A protein surface that sets an aromatic ring among charged side chains and loop backbone poses a mixed problem: a partner must cover the nonpolar parts while satisfying the polar groups it displaces water from. This site, on a thioredoxin family protein from Betaproteobacteria, was such a surface. All structures and binding outcomes described here were computed, and none was tested by experiment.

The target sequence was MNHAPQGDLAPVTVVCLCAEWCGVCRDYVQAFRQVQERIPHARMIWIDVEDEADLLHPLEVENFPTVLIAVDGRPRFFGPLRPQLETLERLIRAQMTAADPSPLSDRSVSELADRILAAKART

The starting minibinder was NNEDLDPWEFEQIILARLGLVKEKYLREARENPGYTEAEALRAFRKKRRELVKVAEKMGDLDAALAHVRAAL

In silico complex, binder last:
């Protein structure tokens, strides 16, 4: 029945790092949720940097929104992003179809991704 | 002012200027043996929250930057 040698689609995790006190962040939540509907394979995670400061330490996020994309547990994008639905959707799809699976080389980003994925594994 | 800045562009300019405030808090922690950088960053994050809320209510970029500068 299931002849695939391993999972058909690599897990995709998309994390938005934002802050509730930031008006741009409050406005962006709906776009982020709509992208989840457009890319149901992706696991979309919203993290408030004030509520989760210990999880993010020692990394200090200074721009909002900041987005992390991991494919098969490996970070492929980390950086600030203009808060638009189409921008995020295009970015995620580009990471999902990229021929080069090499992760980002920044150790602090890799360690952050590991912590987030471990912390959010049960949610 | 910088005509027709969208809210994101306005916010990015304010956040960039807050880098100087962050440096002030971190410098004070380095100069105080009973005060850690983690404590300084927590205090900075609280101040940043306050400054951004005021800046958003002002709406005028020059006024908002002056308000941030006064915190230095």
């Amino acid at each position: 029945m299931n002849h695939a040698p391993q999972g058909d689609l690599a897990p995709v995790t998309v994390v938005c790092l934002c802050a509730e006190w930031c008006g741009v962040c409050r406005d962006y939540v709906q776009a982020f949720r709509q992208v989840q509907e457009r890319i149901p394979h992706a696991r979309m995670i919203w993290i408030d940097v004030e509520d989760e400061a210990d999880l993010l330490h020692p990394l200090e996020v200074e721009n909002f929104p900041t987005v992390l994309i991991a494919v098969d547990g490996r970070p492929r994008f980390f950086g600030p992003l203009r808060p638009q639905l189409e921008t995020l959707e295009r970015l995620i799809r580009a990471q999902m179809t990229a021929a080069d699976p090499s992760p980002l080389s920044d150790r602090s980003v890799s360690e952050l991704a590991d912590r987030i994925l471990a912390a959010k594994a049960r949610t | 002012n910088n005509e027709d800045l969208d809210p994101w562009e306005f916010e990015q300019i304010i956040l960039a200027r807050l880098g100087l405030v962050k440096e002030k808090y971190l410098r004070e922690a380095r100069e105080n043996p009973g005060y850690t950088e983690a404590e300084a960053l927590r205090a900075f994050r609280k101040k940043r929250r306050e400054l951004v809320k005021v800046a958003e209510k002002m709406g005028d970029l020059d006024a908002a930057l002056a308000h941030v500068r006064a915190a230095l």

The binder presented two helices. The first, with the loop before it, met target C22, V24, E62 to F64, R82 and P83. The second lay against target W21, G23, R26, E50 and E60. This design served as the current lead until a variant outranked it.

With R48->Y, the binder was predicted to rank far below the current lead. R48, on the second helix, had rested against target W21, formed salt bridges with E50 and E60, and hydrogen-bonded to the backbone of V61. The variant had no reliable bound arrangement, suggesting that a neutral ring could not replace a long cation in this acidic setting.

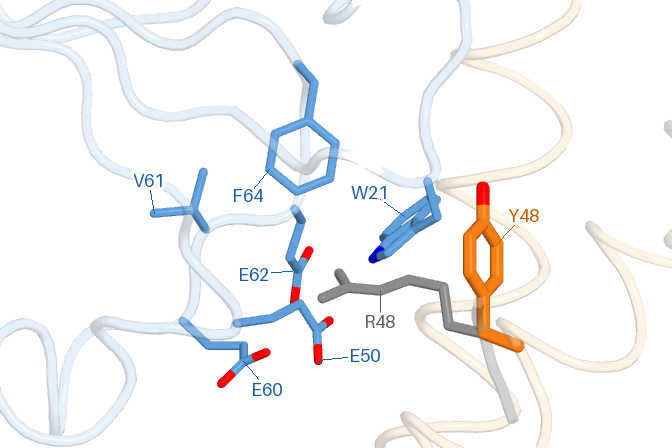
R48->Y is overlaid on the earlier pose near target W21, E50, E60 and V61, with the old side chain gray, the new one orange and target residues blue. These views use one predicted model apiece and draw its polar contacts as dashes; only those that persist from model to model count as bonds in the text.

The R48->Y/E56->I variant was expected to associate far less readily than the current lead. The added swap removed a second-helix carboxylate that had paired with target R26 and hydrogen-bonded to the G23 backbone. Again the placement was uncertain, and since R48->Y alone did as much, the cost of losing E56 remained unknown.

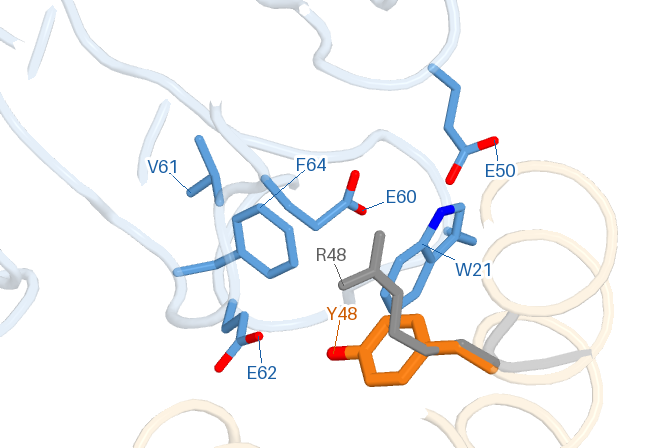
R48->Y is overlaid on the earlier pose beside target W21, E50, E60 and V61.

Introduced together, R45->K/R48->H were a large setback for predicted binding. Both arginines had formed salt bridges with target E60, and no dependable pose emerged without them. Lysine keeps the charge, whereas histidine is short and mostly neutral, so position 48 was the likelier cause, though this step did not isolate it.

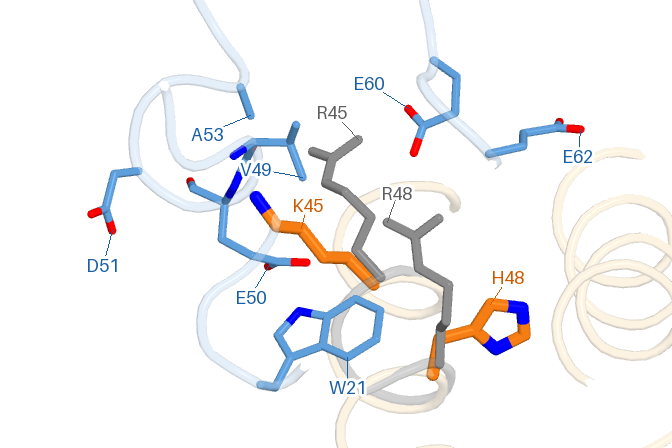
R45->K/R48->H is overlaid on the earlier pose near target W21, E50 and E60.

Against the current lead, W8->Y/K53->R won on predicted affinity. On the first helix, Y8 gave up the tryptophan's hydrogen bond to the target F64 backbone, but kept its contacts with V24, R82 and P83 and added P65. On the second, K53 had only grazed target W21, while R53 lay against it and formed a salt bridge with E20. Either swap could have supplied the gain, and both were carried forward.

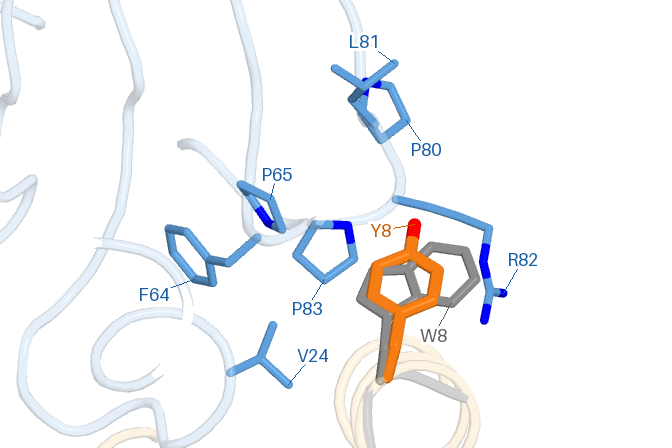
W8->Y is shown among target V24, F64, P65, R82 and P83.

E11->Q/G19->V seemed to help binding in the model. Binder E11 had sat against target C22 and V24; Q11 kept the V24 contact and hydrogen-bonded to the F64 backbone. An amide is cheaper to bury than a carboxylate and can also donate hydrogen bonds. Further along the first helix, V19 reached target E62, where glycine had made no lasting contact. The credit could not be divided, and both swaps joined the current lead.

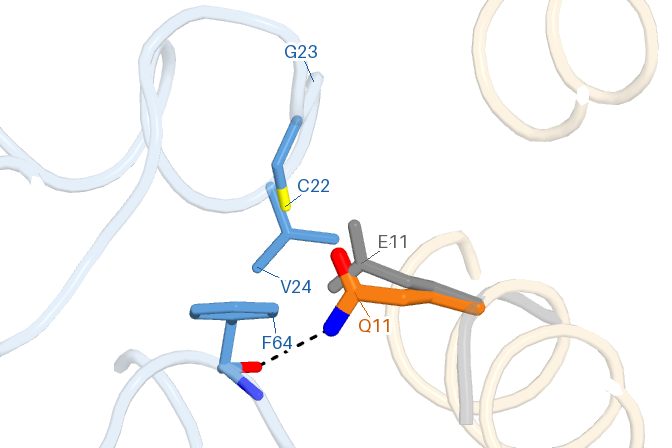
E11->Q is shown beside target C22, V24 and F64.

Given K22->R/R45->A, predicted binding dropped. On the first helix, R22 preserved the lysine's salt bridge to target E62. A45, however, lost the bridge to E60 and merely brushed E50, while binder L15 came away from target F64. The missing ion pair was a plausible but unproven cause, and the swaps were discarded.

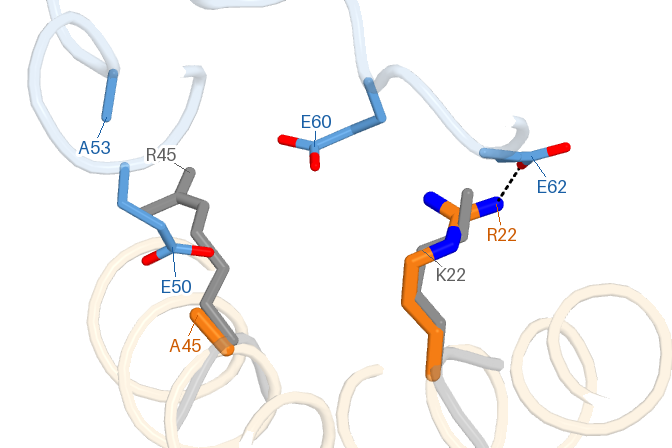
K22->R/R45->A is shown with target E50, E60 and E62.

With R45->K/V52->I, the binder was predicted to rank below the current lead. Locally little changed: K45 still paired with target E60, and I52 touched W21 as valine had. Elsewhere, binder Q12 gained a hydrogen bond to target N63, but L15 lost F64 and R48 lost its bridge to E50. These conservative swaps may have shifted the fit of neighboring residues, and neither was kept.

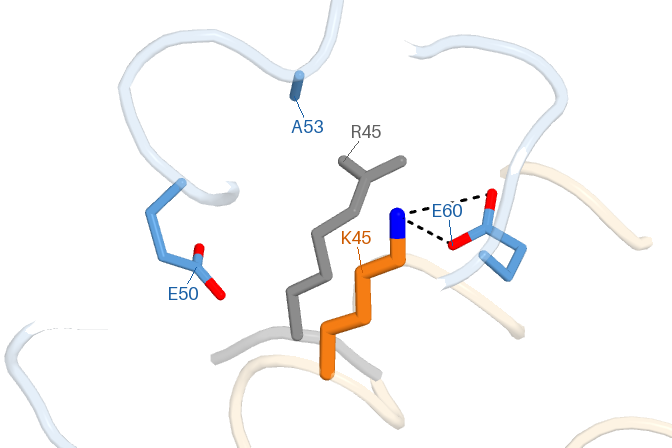
R45->K is shown near target E50, A53 and E60.

The V52->Y variant was expected to associate more readily than the current lead. Valine, on the second helix, had touched only target W21. Tyrosine covered both W21 and C22, and binder L15 now also met W21. The broad ring probably completed a nonpolar cluster around the exposed tryptophan. This gain belonged to a single swap, which was carried forward.

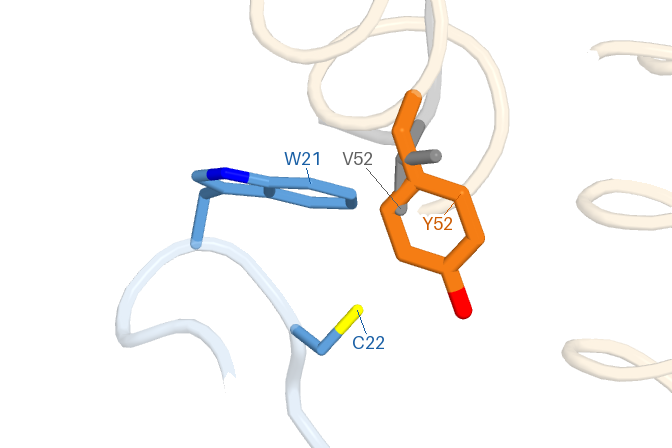
V52->Y is shown against target W21 and C22.

R45->F was a setback for modelled binding. The arginine had lain against target A53 and paired with E60, whereas phenylalanine scarcely reached E50. Binder K22 picked up a bridge to target E60, but R48 lost its bridge to E50 and L15 left N63. A nonpolar ring apparently suited this acidic patch poorly, and R45 stayed.

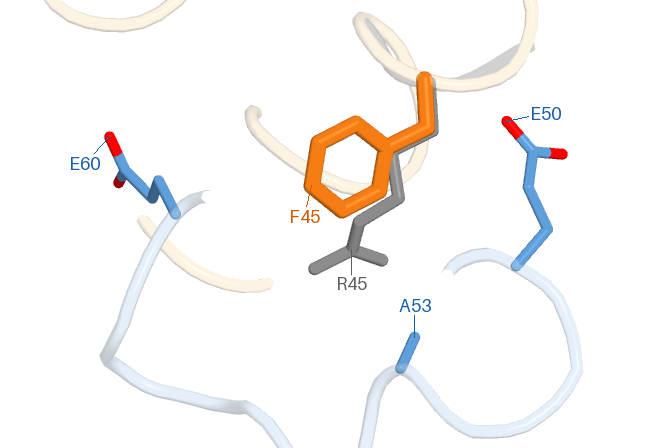
R45->F is shown near target E50, A53 and E60.

Against the current lead, R49->I roughly tied on predicted affinity. Binder R49 had paired with target E50 in the starting design, but by now only rested on W21. Isoleucine kept that contact and also touched E50, so the charge seemed dispensable. The swap was not adopted.

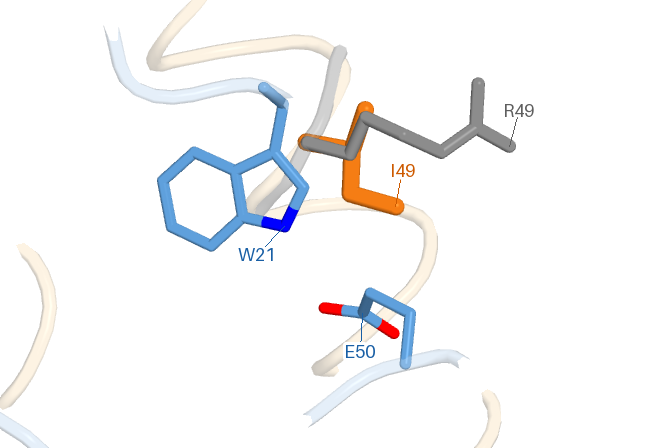
R49->I is shown beside target W21 and E50.

L41->F/R48->D seemed to hurt modelled binding severely. F41, on the second helix, touched target E60 as leucine had. D48 lost the arginine's bridge to target E50 and its bond to the V61 backbone, and hardly met W21. Binder L15, V19 and R45 also lost contacts with target N63, E62 and E60, respectively. Placing a negative charge among carboxylates was the likely cause, although F41 was never tried alone. The variant was set aside.

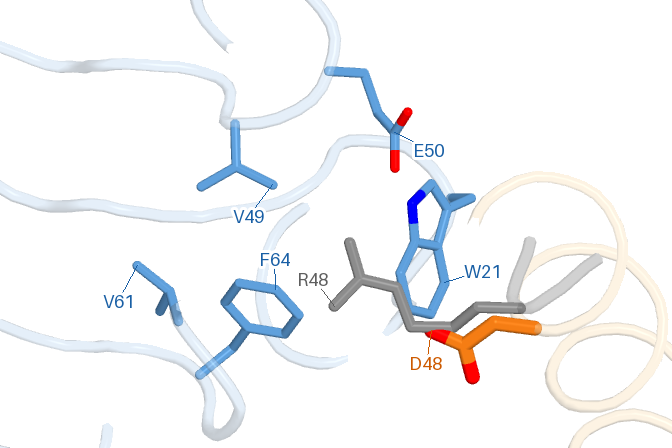
R48->D is shown with target W21, E50 and V61.

Given K22->N/R53->W, predicted binding fell. The short, neutral N22 gave up the salt bridge to target E62 and found no stable replacement, and binder L15 lost target N63. R53 was by then only skimming target E20 and W21, and W53 did no more than skim W21 and R26. The lost bridge was the more evident explanation, though not an isolated one, and neither swap was retained.

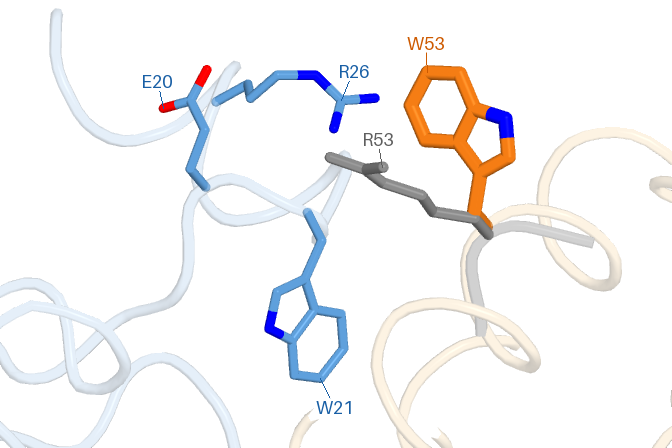
R53->W is shown near target E20, W21 and R26.

With R49->Q, the binder was predicted to rank alongside the current lead, which stayed in place. Glutamine lay on target W21 as arginine had, and binder L15 lost target N63 at no evident cost. As with isoleucine, position 49 appeared to offer contact surface without needing a charge.

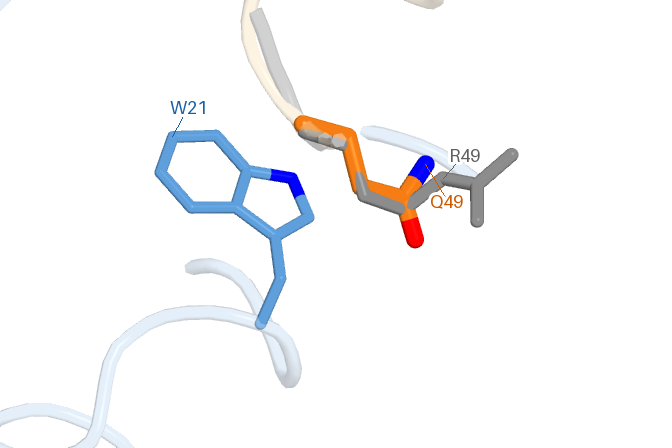
R49->Q is shown against target W21.

The R53->Q variant was expected to associate about as readily as the current lead and did not replace it. Q53 settled against target W21, where arginine had only slight contact with W21 and E20. Arginine thus seemed unnecessary here at this stage, though that did not settle its share of the earlier gain.

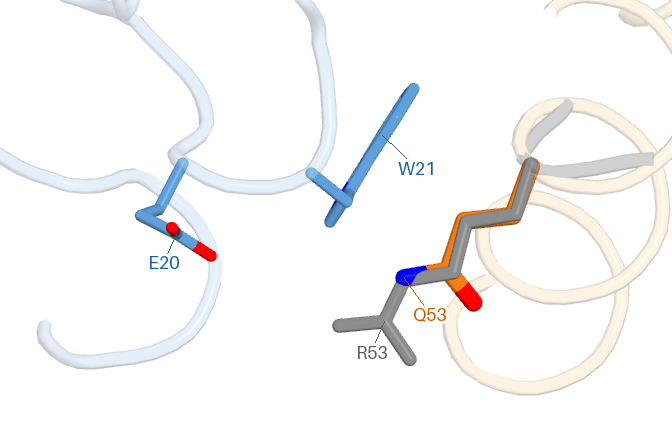
R53->Q is shown beside target E20 and W21.

L41->M was an essentially neutral change for computed binding. Methionine leaned on target E60 just as leucine had, while binder L15 again lost target N63. Either aliphatic side chain seemed adequate at this edge of the interface, and leucine stayed.

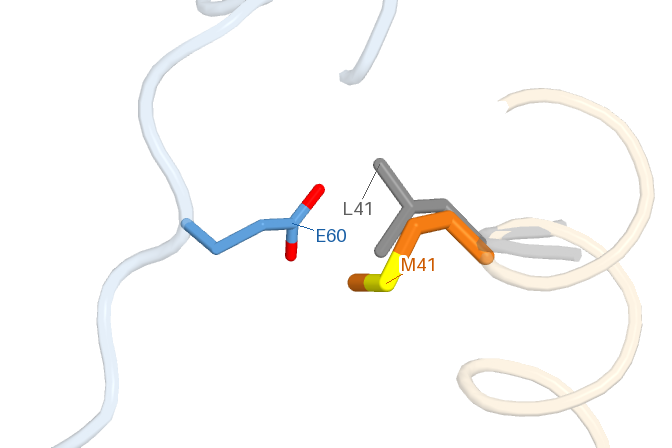
L41->M is shown next to target E60.

Against the current lead, R45->H came out about even on predicted affinity and was not adopted. Histidine traded the arginine's contact with target A53 and salt bridge to E60 for a hydrogen bond to E60. A polar link to that carboxylate, which alanine and phenylalanine lacked, may have been enough. It was no guarantee, since the lysine variant had kept such a link and still ranked lower in the company of V52->I.

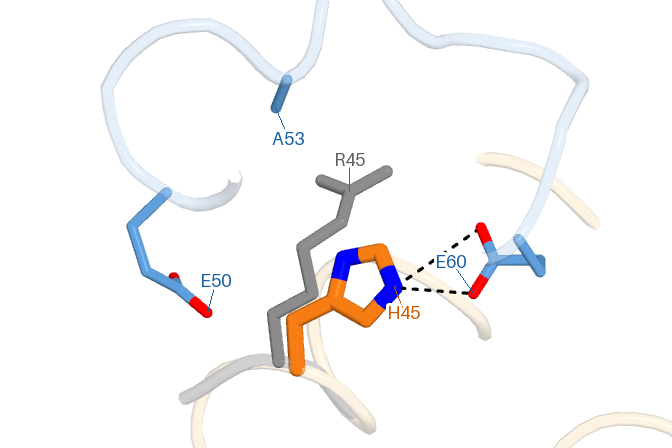
R45->H is shown with target E50, A53 and E60.

The best design overall carried W8->Y/E11->Q/G19->V/V52->Y/K53->R. It was predicted to bind far better than the start, with a confidently modelled interface.

Its sequence was NNEDLDPYEFQQIILARLVLVKEKYLREARENPGYTEAEALRAFRKKRRELYRVAEKMGDLDAALAHVRAAL

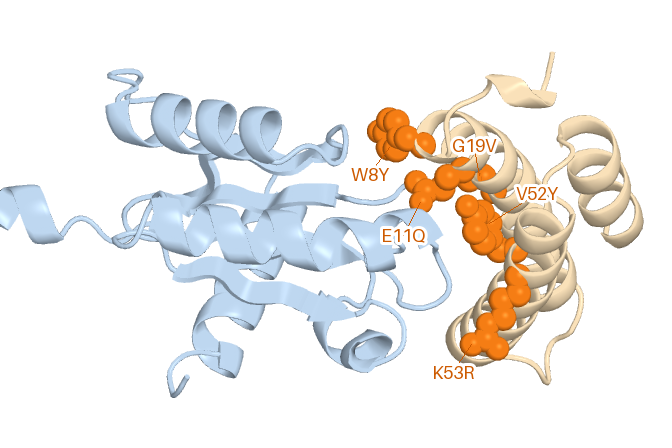
The whole final complex is shown with the target pale blue, the binder pale orange and the side chains that differ from the start as orange spheres.

Above all, the predictions favored arginine at binder position 48, where it lay on target W21, paired with E50 and bonded to the V61 backbone. Every variant with tyrosine, histidine or aspartate there fared far worse. They also favored tyrosine at 52, covering target W21 and C22 with L15 close by, and arginine or histidine at 45 to engage target E60. A cation at 22 facing target E62 looked worth keeping, on less direct evidence.

Y8 against target R82 and P83, Q11 at the F64 backbone and V19 against E62 belonged to favored pairs of swaps, without individual credit. Binder D6 and E56 retained salt bridges to target R82 and R26, though their worth was not tested separately. Positions 41, 49 and 53 tolerated the single swaps tried. The changes to avoid, by these predictions, were replacing R48 and facing the target's acidic patch with nonpolar groups at 45 or a negative charge at 48.